# Substitutions in an antibody Fv against a DUF1904 domain-containing protein

Target, a DUF1904 domain-containing protein: MPFIRFKGFTGPQLEEVVPRITEQFALITNIPRERMKAERHDVQALTPSPASVEILMFQRDQEIHNRIASSMQAILEEADLPDVHIFFNILSPALYYKQGKPLTDYRLD

Starting Fv: VH: EVQLVQSGAEVKKPGSSVKVSCKASGYSFNSRFMHWVRQAPGQGLEWIGEILTSHGITKYNQKFKDRATLTVDKSTSTAYMELSSLRSEDTAVYYCARLLFFLAGAGKHVWGQGTLVTVSS VL: DIQMTQSPSSVSASVGDRVTITCKASQSISKALAWYQQKPGKSPKLLIYKTGNLASGVPSRFSDSGSGTDFTLTISSLQPEDFATYFCQQYDLFPITFGGGTKVEIK

The site is largely helical and spans two stretches of the target, roughly Glu16 to Arg33 and Glu63 to Asp80, where charged side chains mix with nonpolar ones. The structures are models, so every effect on binding described here is a prediction rather than a measurement.

Binder residues are marked VH or VL and numbered sequentially along each chain. Each round alters the template, the best design so far, and is compared with it.

## Round 1. VL Ile96

The variant has tyrosine in place of VL Ile96, which makes no stable contact with the target. Computed binding goes down, and the starting design remains the template. The model cannot place the variant reliably, so contacts offer no explanation.

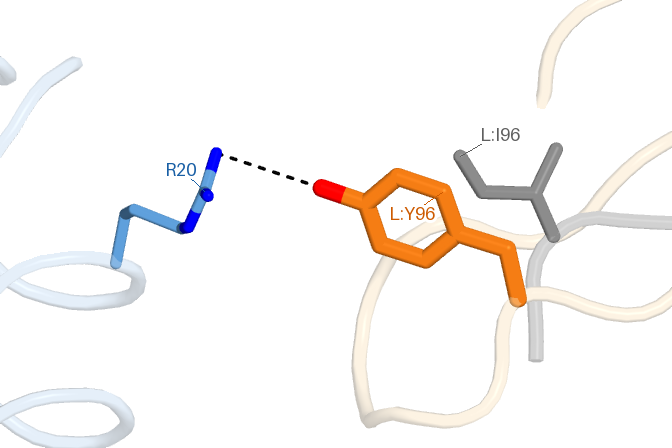
Tyrosine (orange) in place of VL Ile96 (gray), with target Arg20 (blue). Here and below, any dashes link polar atoms that lie close in one sampled model; only those that persist from model to model count as bonds in the text.

## Round 2. VH Glu50

Asparagine stands in place of VH Glu50, which forms a salt bridge with target Arg20 and a hydrogen bond with Gln24. By the model, this variant is less likely to bind, and it is set aside. Its pose is uncertain, but a neutral amide cannot form the salt bridge, which may explain the loss.

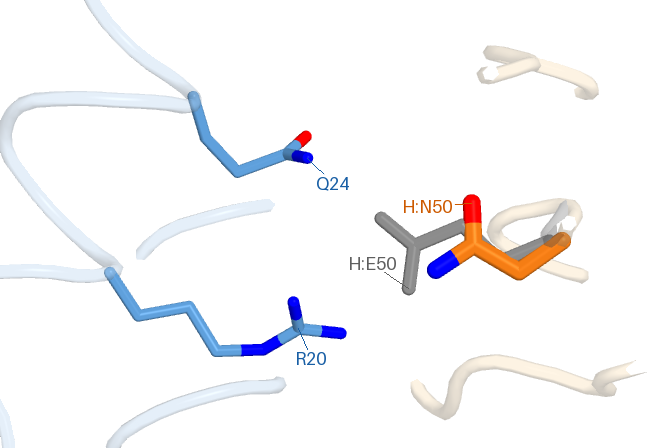
Asparagine in place of VH Glu50, overlaid on the template's pose, with target Arg20 and Gln24.

## Round 3. VH Ser54 and Ile57

This round combines threonine in place of VH Ser54, which hydrogen-bonds to target Ser70, with tyrosine in place of VH Ile57, which rests against target Ile28 and Arg67. Computed binding goes down, and neither is kept. No dependable pose emerges. Either larger side chain could crowd the interface, but their effects cannot be separated.

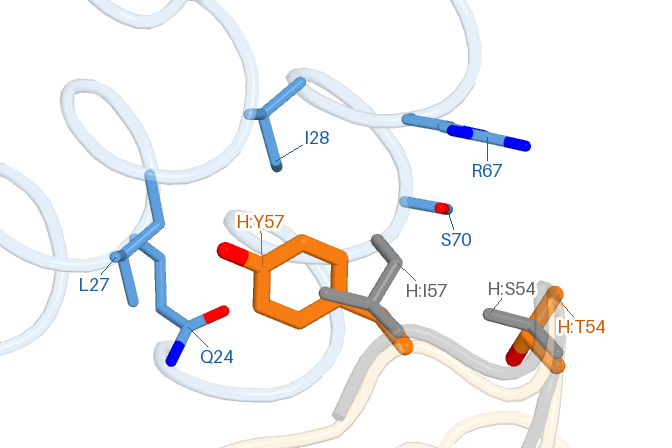
Threonine and tyrosine in place of VH Ser54 and Ile57, with target Ile28, Arg67 and Ser70.

## Round 4. VH Ser31

Asparagine is tried in place of VH Ser31, which only grazes target Ser70 and Ala74. Computed binding goes up sharply, and the variant becomes the template.

VH Asn31 lies against target Ser70 and hydrogen-bonds to its backbone, probably because the longer amide spans a gap that serine leaves open. The gain comes despite the loss of the VH Ser54 hydrogen bond to target Ser70 and the VH Lys108 salt bridge to target Asp80.

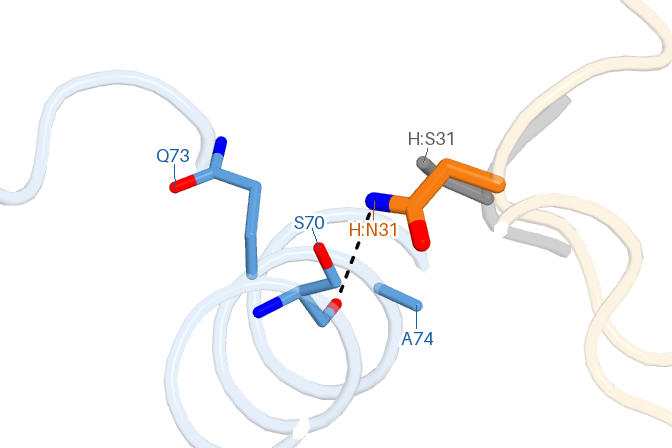
Asparagine in place of VH Ser31, with target Ser70, Gln73 and Ala74.

## Round 5. VH Leu103

The substitution is phenylalanine in place of VH Leu103, which contacts target Glu16. Computed binding is essentially unchanged, and leucine stays. The ring only brushes Glu16, so its extra bulk seems to add no useful contact.

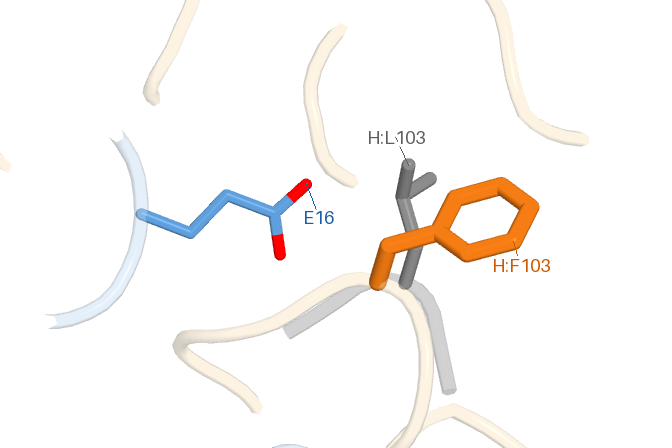
Phenylalanine in place of VH Leu103, with target Glu16.

## Round 6. VH Arg98

Tryptophan goes in place of VH Arg98, which has no persistent target contact in this template. The model finds the variant much less likely to bind, so arginine is retained.

Tryptophan also fails to engage the target, and the salt bridge from VH Arg32 to target Glu77 disappears. The effect may be indirect, with a bulky ring at the base of CDR-H3 disturbing nearby loops.

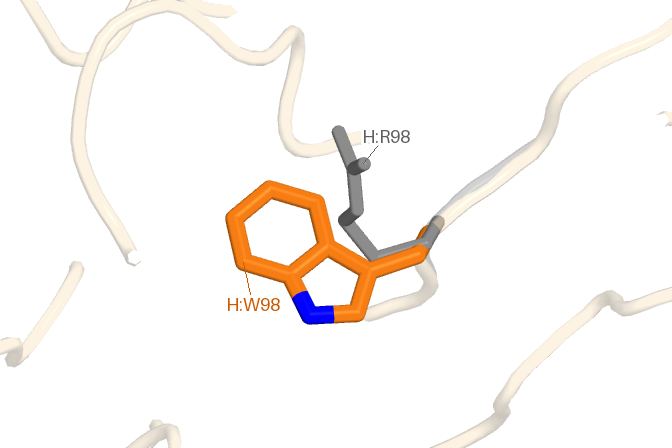
Tryptophan in place of VH Arg98, with the template overlaid on the variant's pose and no target residue close enough to draw.

## Round 7. VH Arg32

The variant carries lysine in place of VH Arg32, the salt-bridge partner of target Glu77. Computed binding goes up, and lysine joins the template.

The salt bridge persists, and VH Lys59 gains packing against target Glu23. Lysine may supply the positive charge with an easier fit, although the contacts do not clearly explain the gain.

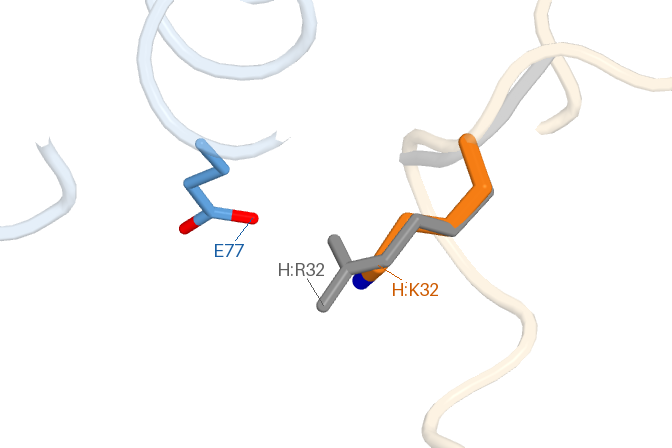
Lysine in place of VH Arg32, with target Glu77.

## Round 8. VH Phe33

Threonine is tested in place of VH Phe33, whose ring sits against target Arg20, Gln24, Ala74 and Ile75. Computed binding goes down steeply, and the template stands. The variant has no reliable pose, but threonine is probably too small to touch both stretches of the site as the ring does.

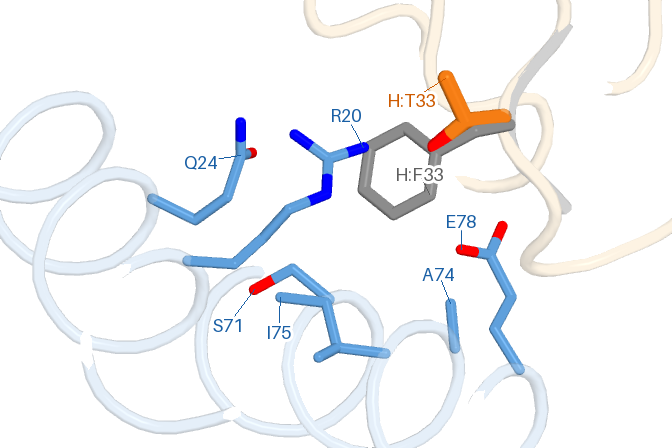
Threonine in place of VH Phe33, overlaid on the template's pose, with target Arg20, Gln24, Ala74 and Ile75.

## Round 9. VH Phe33

Serine goes in place of VH Phe33, the ring spanning target Arg20, Gln24, Ala74 and Ile75. This variant is far less likely to bind, by the model, and is dropped. Its pose is also unresolved, and the loss of a broad nonpolar surface is again the likely cause.

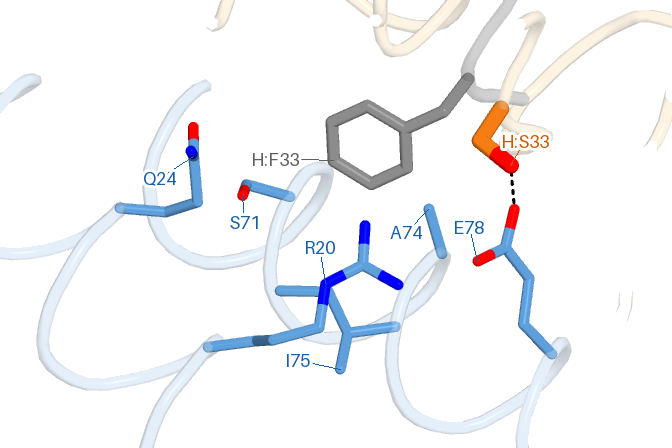
Serine in place of VH Phe33, with target Arg20, Gln24, Ala74 and Ile75.

## Round 10. VH Gly105 and VL Ile96

Serine in place of VH Gly105, which lightly touches target Glu78, accompanies tyrosine in place of VL Ile96, which lacks a stable target contact. Computed binding goes up, and both enter the template.

VH Ser105 packs against target Glu78 and hydrogen-bonds to its backbone, while VL Tyr96 makes no lasting target contact. VH Ala104 gains contact with target Ala79, whereas VH Lys59 loses target Glu23 and VH Phe102 loses target Arg20. The new hydrogen bond may help, but serine is not tested alone, so the gain belongs to the pair.

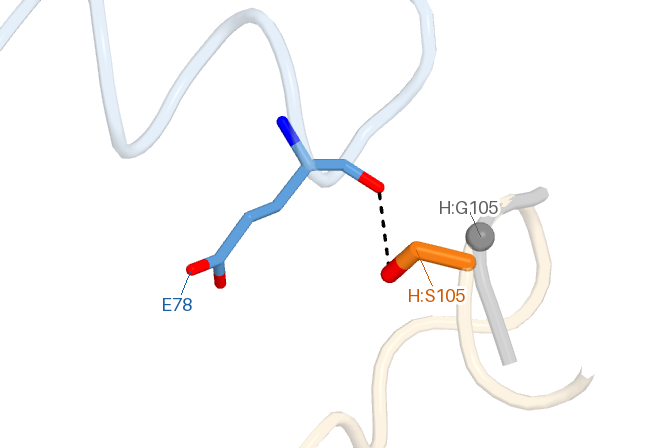
Serine in place of VH Gly105, with target Glu78.

## Round 11. VH Phe33

This round puts asparagine in place of VH Phe33, which still contacts target Arg20, Gln24, Ala74 and Ile75. Computed binding goes down by a wide margin, and phenylalanine stays.

Asparagine merely skims target Glu78. New hydrogen bonds from the VL Phe94 backbone to target Glu23 and from VL Tyr96 to target Arg20 apparently cannot replace the ring's packing.

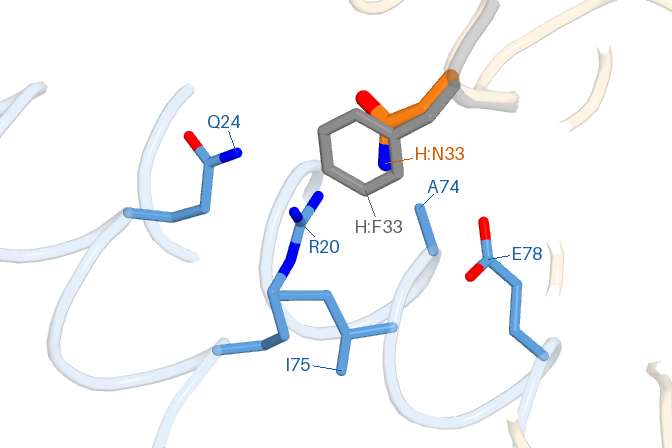
Asparagine in place of VH Phe33, with target Arg20, Gln24, Ala74, Ile75 and Glu78.

## Round 12. VH Asn31

Histidine stands in place of VH Asn31, which touches target Ser70 and bonds to its backbone. By the model, the variant is less likely to bind, and it is not carried forward.

The ring contacts target Ser70, Gln73 and Ala74 but lacks the backbone bond. Among other shifts, VH Lys32 loses its salt bridge to target Glu77, and VH His55 its hydrogen bond to target Glu63. Wider packing seems a poor trade for these polar links.

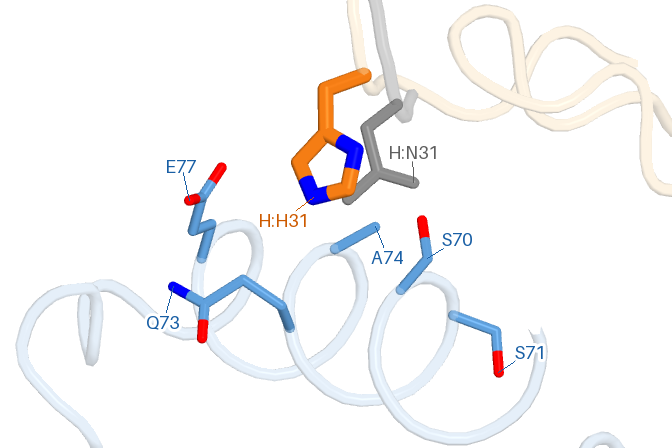
Histidine in place of VH Asn31, with target Ser70, Gln73, Ala74 and Glu77.

## Round 13. VH His55 and Phe102

Aspartate in place of VH His55 is paired with serine in place of VH Phe102. The histidine hydrogen-bonds to target Glu63 and Ser70 and lies against Asn66 and Arg67; the phenylalanine covers target Glu16, Val17, Ile75, Glu78 and Ala79. Computed binding goes down heavily, and neither substitution is kept.

VH Asp55 forms a salt bridge with target Arg67 but loses both hydrogen bonds. VH Ser102 bonds to the target Glu78 backbone and packs only against Ala79. Lost nonpolar packing plausibly contributes, but the blame cannot be divided.

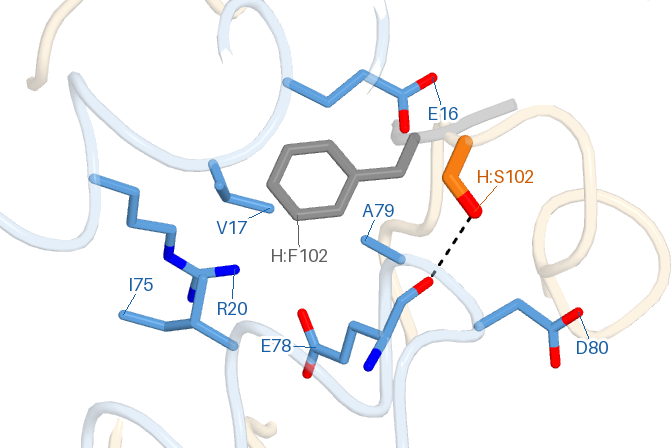
Serine in place of VH Phe102, with target Glu16, Val17, Ile75, Glu78 and Ala79.

## Round 14. VH His55

Glutamate goes in place of VH His55, which contacts target Glu63, Asn66, Arg67 and Ser70. The model rates the variant far less likely to bind, leaving the template as it is.

Glutamate touches target Arg67 and Ser70 and keeps the Ser70 hydrogen bond, but loses Glu63 and Asn66. Repulsion from the acidic Glu63 is a plausible reason.

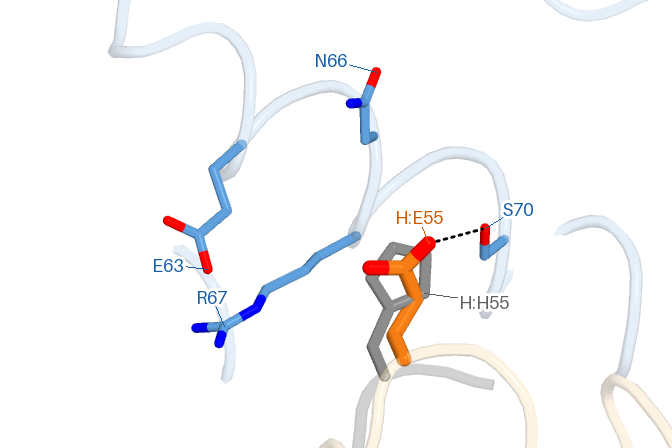
Glutamate in place of VH His55, with target Glu63, Asn66, Arg67 and Ser70.

## Round 15. VH Ser105

The substitution is lysine in place of VH Ser105, which touches target Glu78 and bonds to its backbone. Computed binding goes down, so serine remains.

Lysine lies along target Glu78 and forms a salt bridge with Asp80, but the backbone bond is gone, as is the contact of VH Ala104 with target Ala79. The added charge pair appears not to repay these losses.

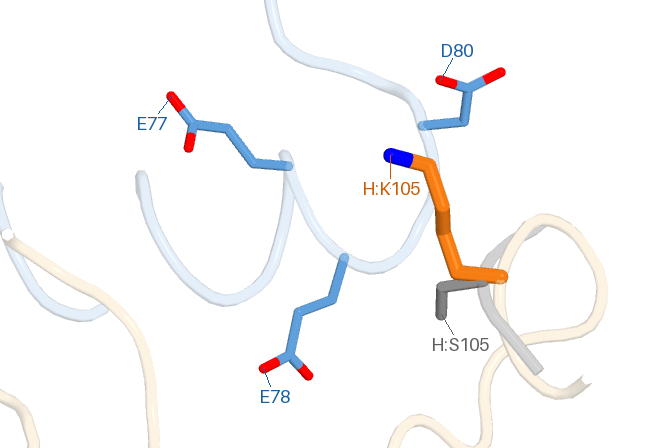
Lysine in place of VH Ser105, with target Glu77, Glu78 and Asp80.

## Round 16. VH His55

Leucine is tried in place of VH His55, the hydrogen-bond partner of target Glu63 and Ser70. The result is less likely to bind, by the model, and histidine is retained.

Leucine fits against target Asn66, Arg67 and Ser70, but its side chain cannot form hydrogen bonds. That probably explains the decline, even though VH Asn31 and Ser54 gain bonds to target Ser70.

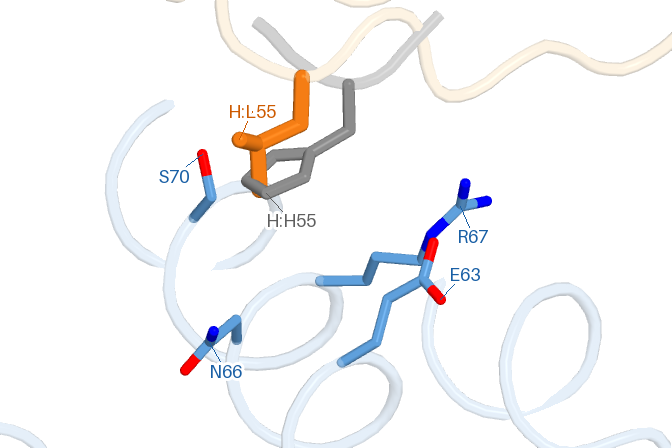
Leucine in place of VH His55, with target Glu63, Asn66, Arg67 and Ser70.

## Round 17. VH His55 and VL Phe94

Isoleucine in place of VH His55, which contacts target Glu63, Asn66, Arg67 and Ser70, comes with valine in place of VL Phe94, which rests on target Arg20 and Glu23. Computed binding goes down, and the template is unchanged.

VH Ile55 touches only target Arg67. VL Val94 keeps target Glu23 and adds a backbone hydrogen bond to it, but loses Arg20. Either site could account for the drop.

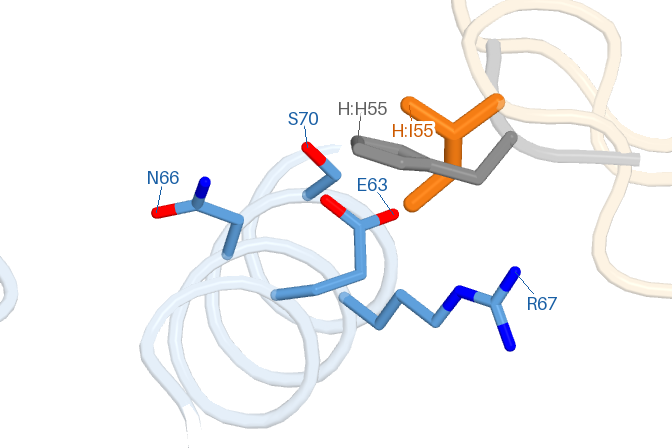
Isoleucine in place of VH His55, with target Glu63, Asn66, Arg67 and Ser70.

## The best design and what the target favors

The best design is the round 10 variant, carrying VH Asn31, Lys32 and Ser105 with VL Tyr96. By the model, it is far more likely to bind than the starting Fv.

Final Fv: VH: EVQLVQSGAEVKKPGSSVKVSCKASGYSFNNKFMHWVRQAPGQGLEWIGEILTSHGITKYNQKFKDRATLTVDKSTSTAYMELSSLRSEDTAVYYCARLLFFLASAGKHVWGQGTLVTVSS VL: DIQMTQSPSSVSASVGDRVTITCKASQSISKALAWYQQKPGKSPKLLIYKTGNLASGVPSRFSDSGSGTDFTLTISSLQPEDFATYFCQQYDLFPYTFGGGTKVEIK

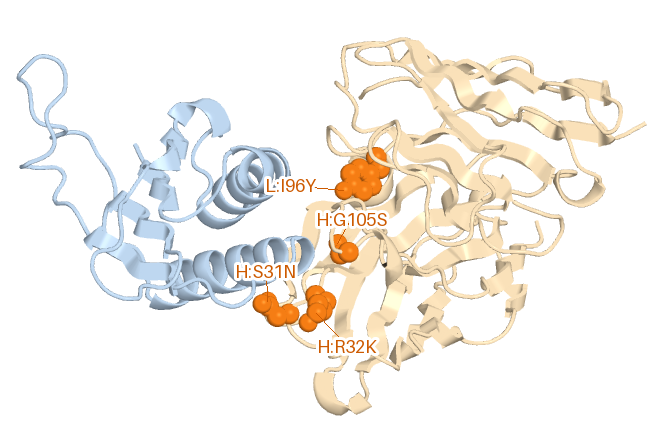
The final complex, with the target pale blue, the binder pale orange and side chains that differ from the start as orange spheres.

The predictions favor aromatic rings that span both stretches of the site. VH Phe33 has the clearest support, since all three smaller polar replacements fare far worse. VH Phe102 makes similarly broad contacts but is changed only as part of a pair.

Around these rings, the model prefers well-fitted hydrogen bonds: VH Asn31 and Ser105 to the backbones of target Ser70 and Glu78, respectively, and VH His55 to target Glu63 and Ser70. It also favors an acid at VH 50 facing target Arg20, and lysine at VH 32 facing target Glu77. VH Arg98, which pairs with target Glu78 in the final complex, is strongly preferred to tryptophan.

The predictions argue against small polar residues at VH 33, acidic or aliphatic ones at VH 55, and larger side chains at VH 31 or 105 that gain contacts at the cost of a hydrogen bond to the target's backbone.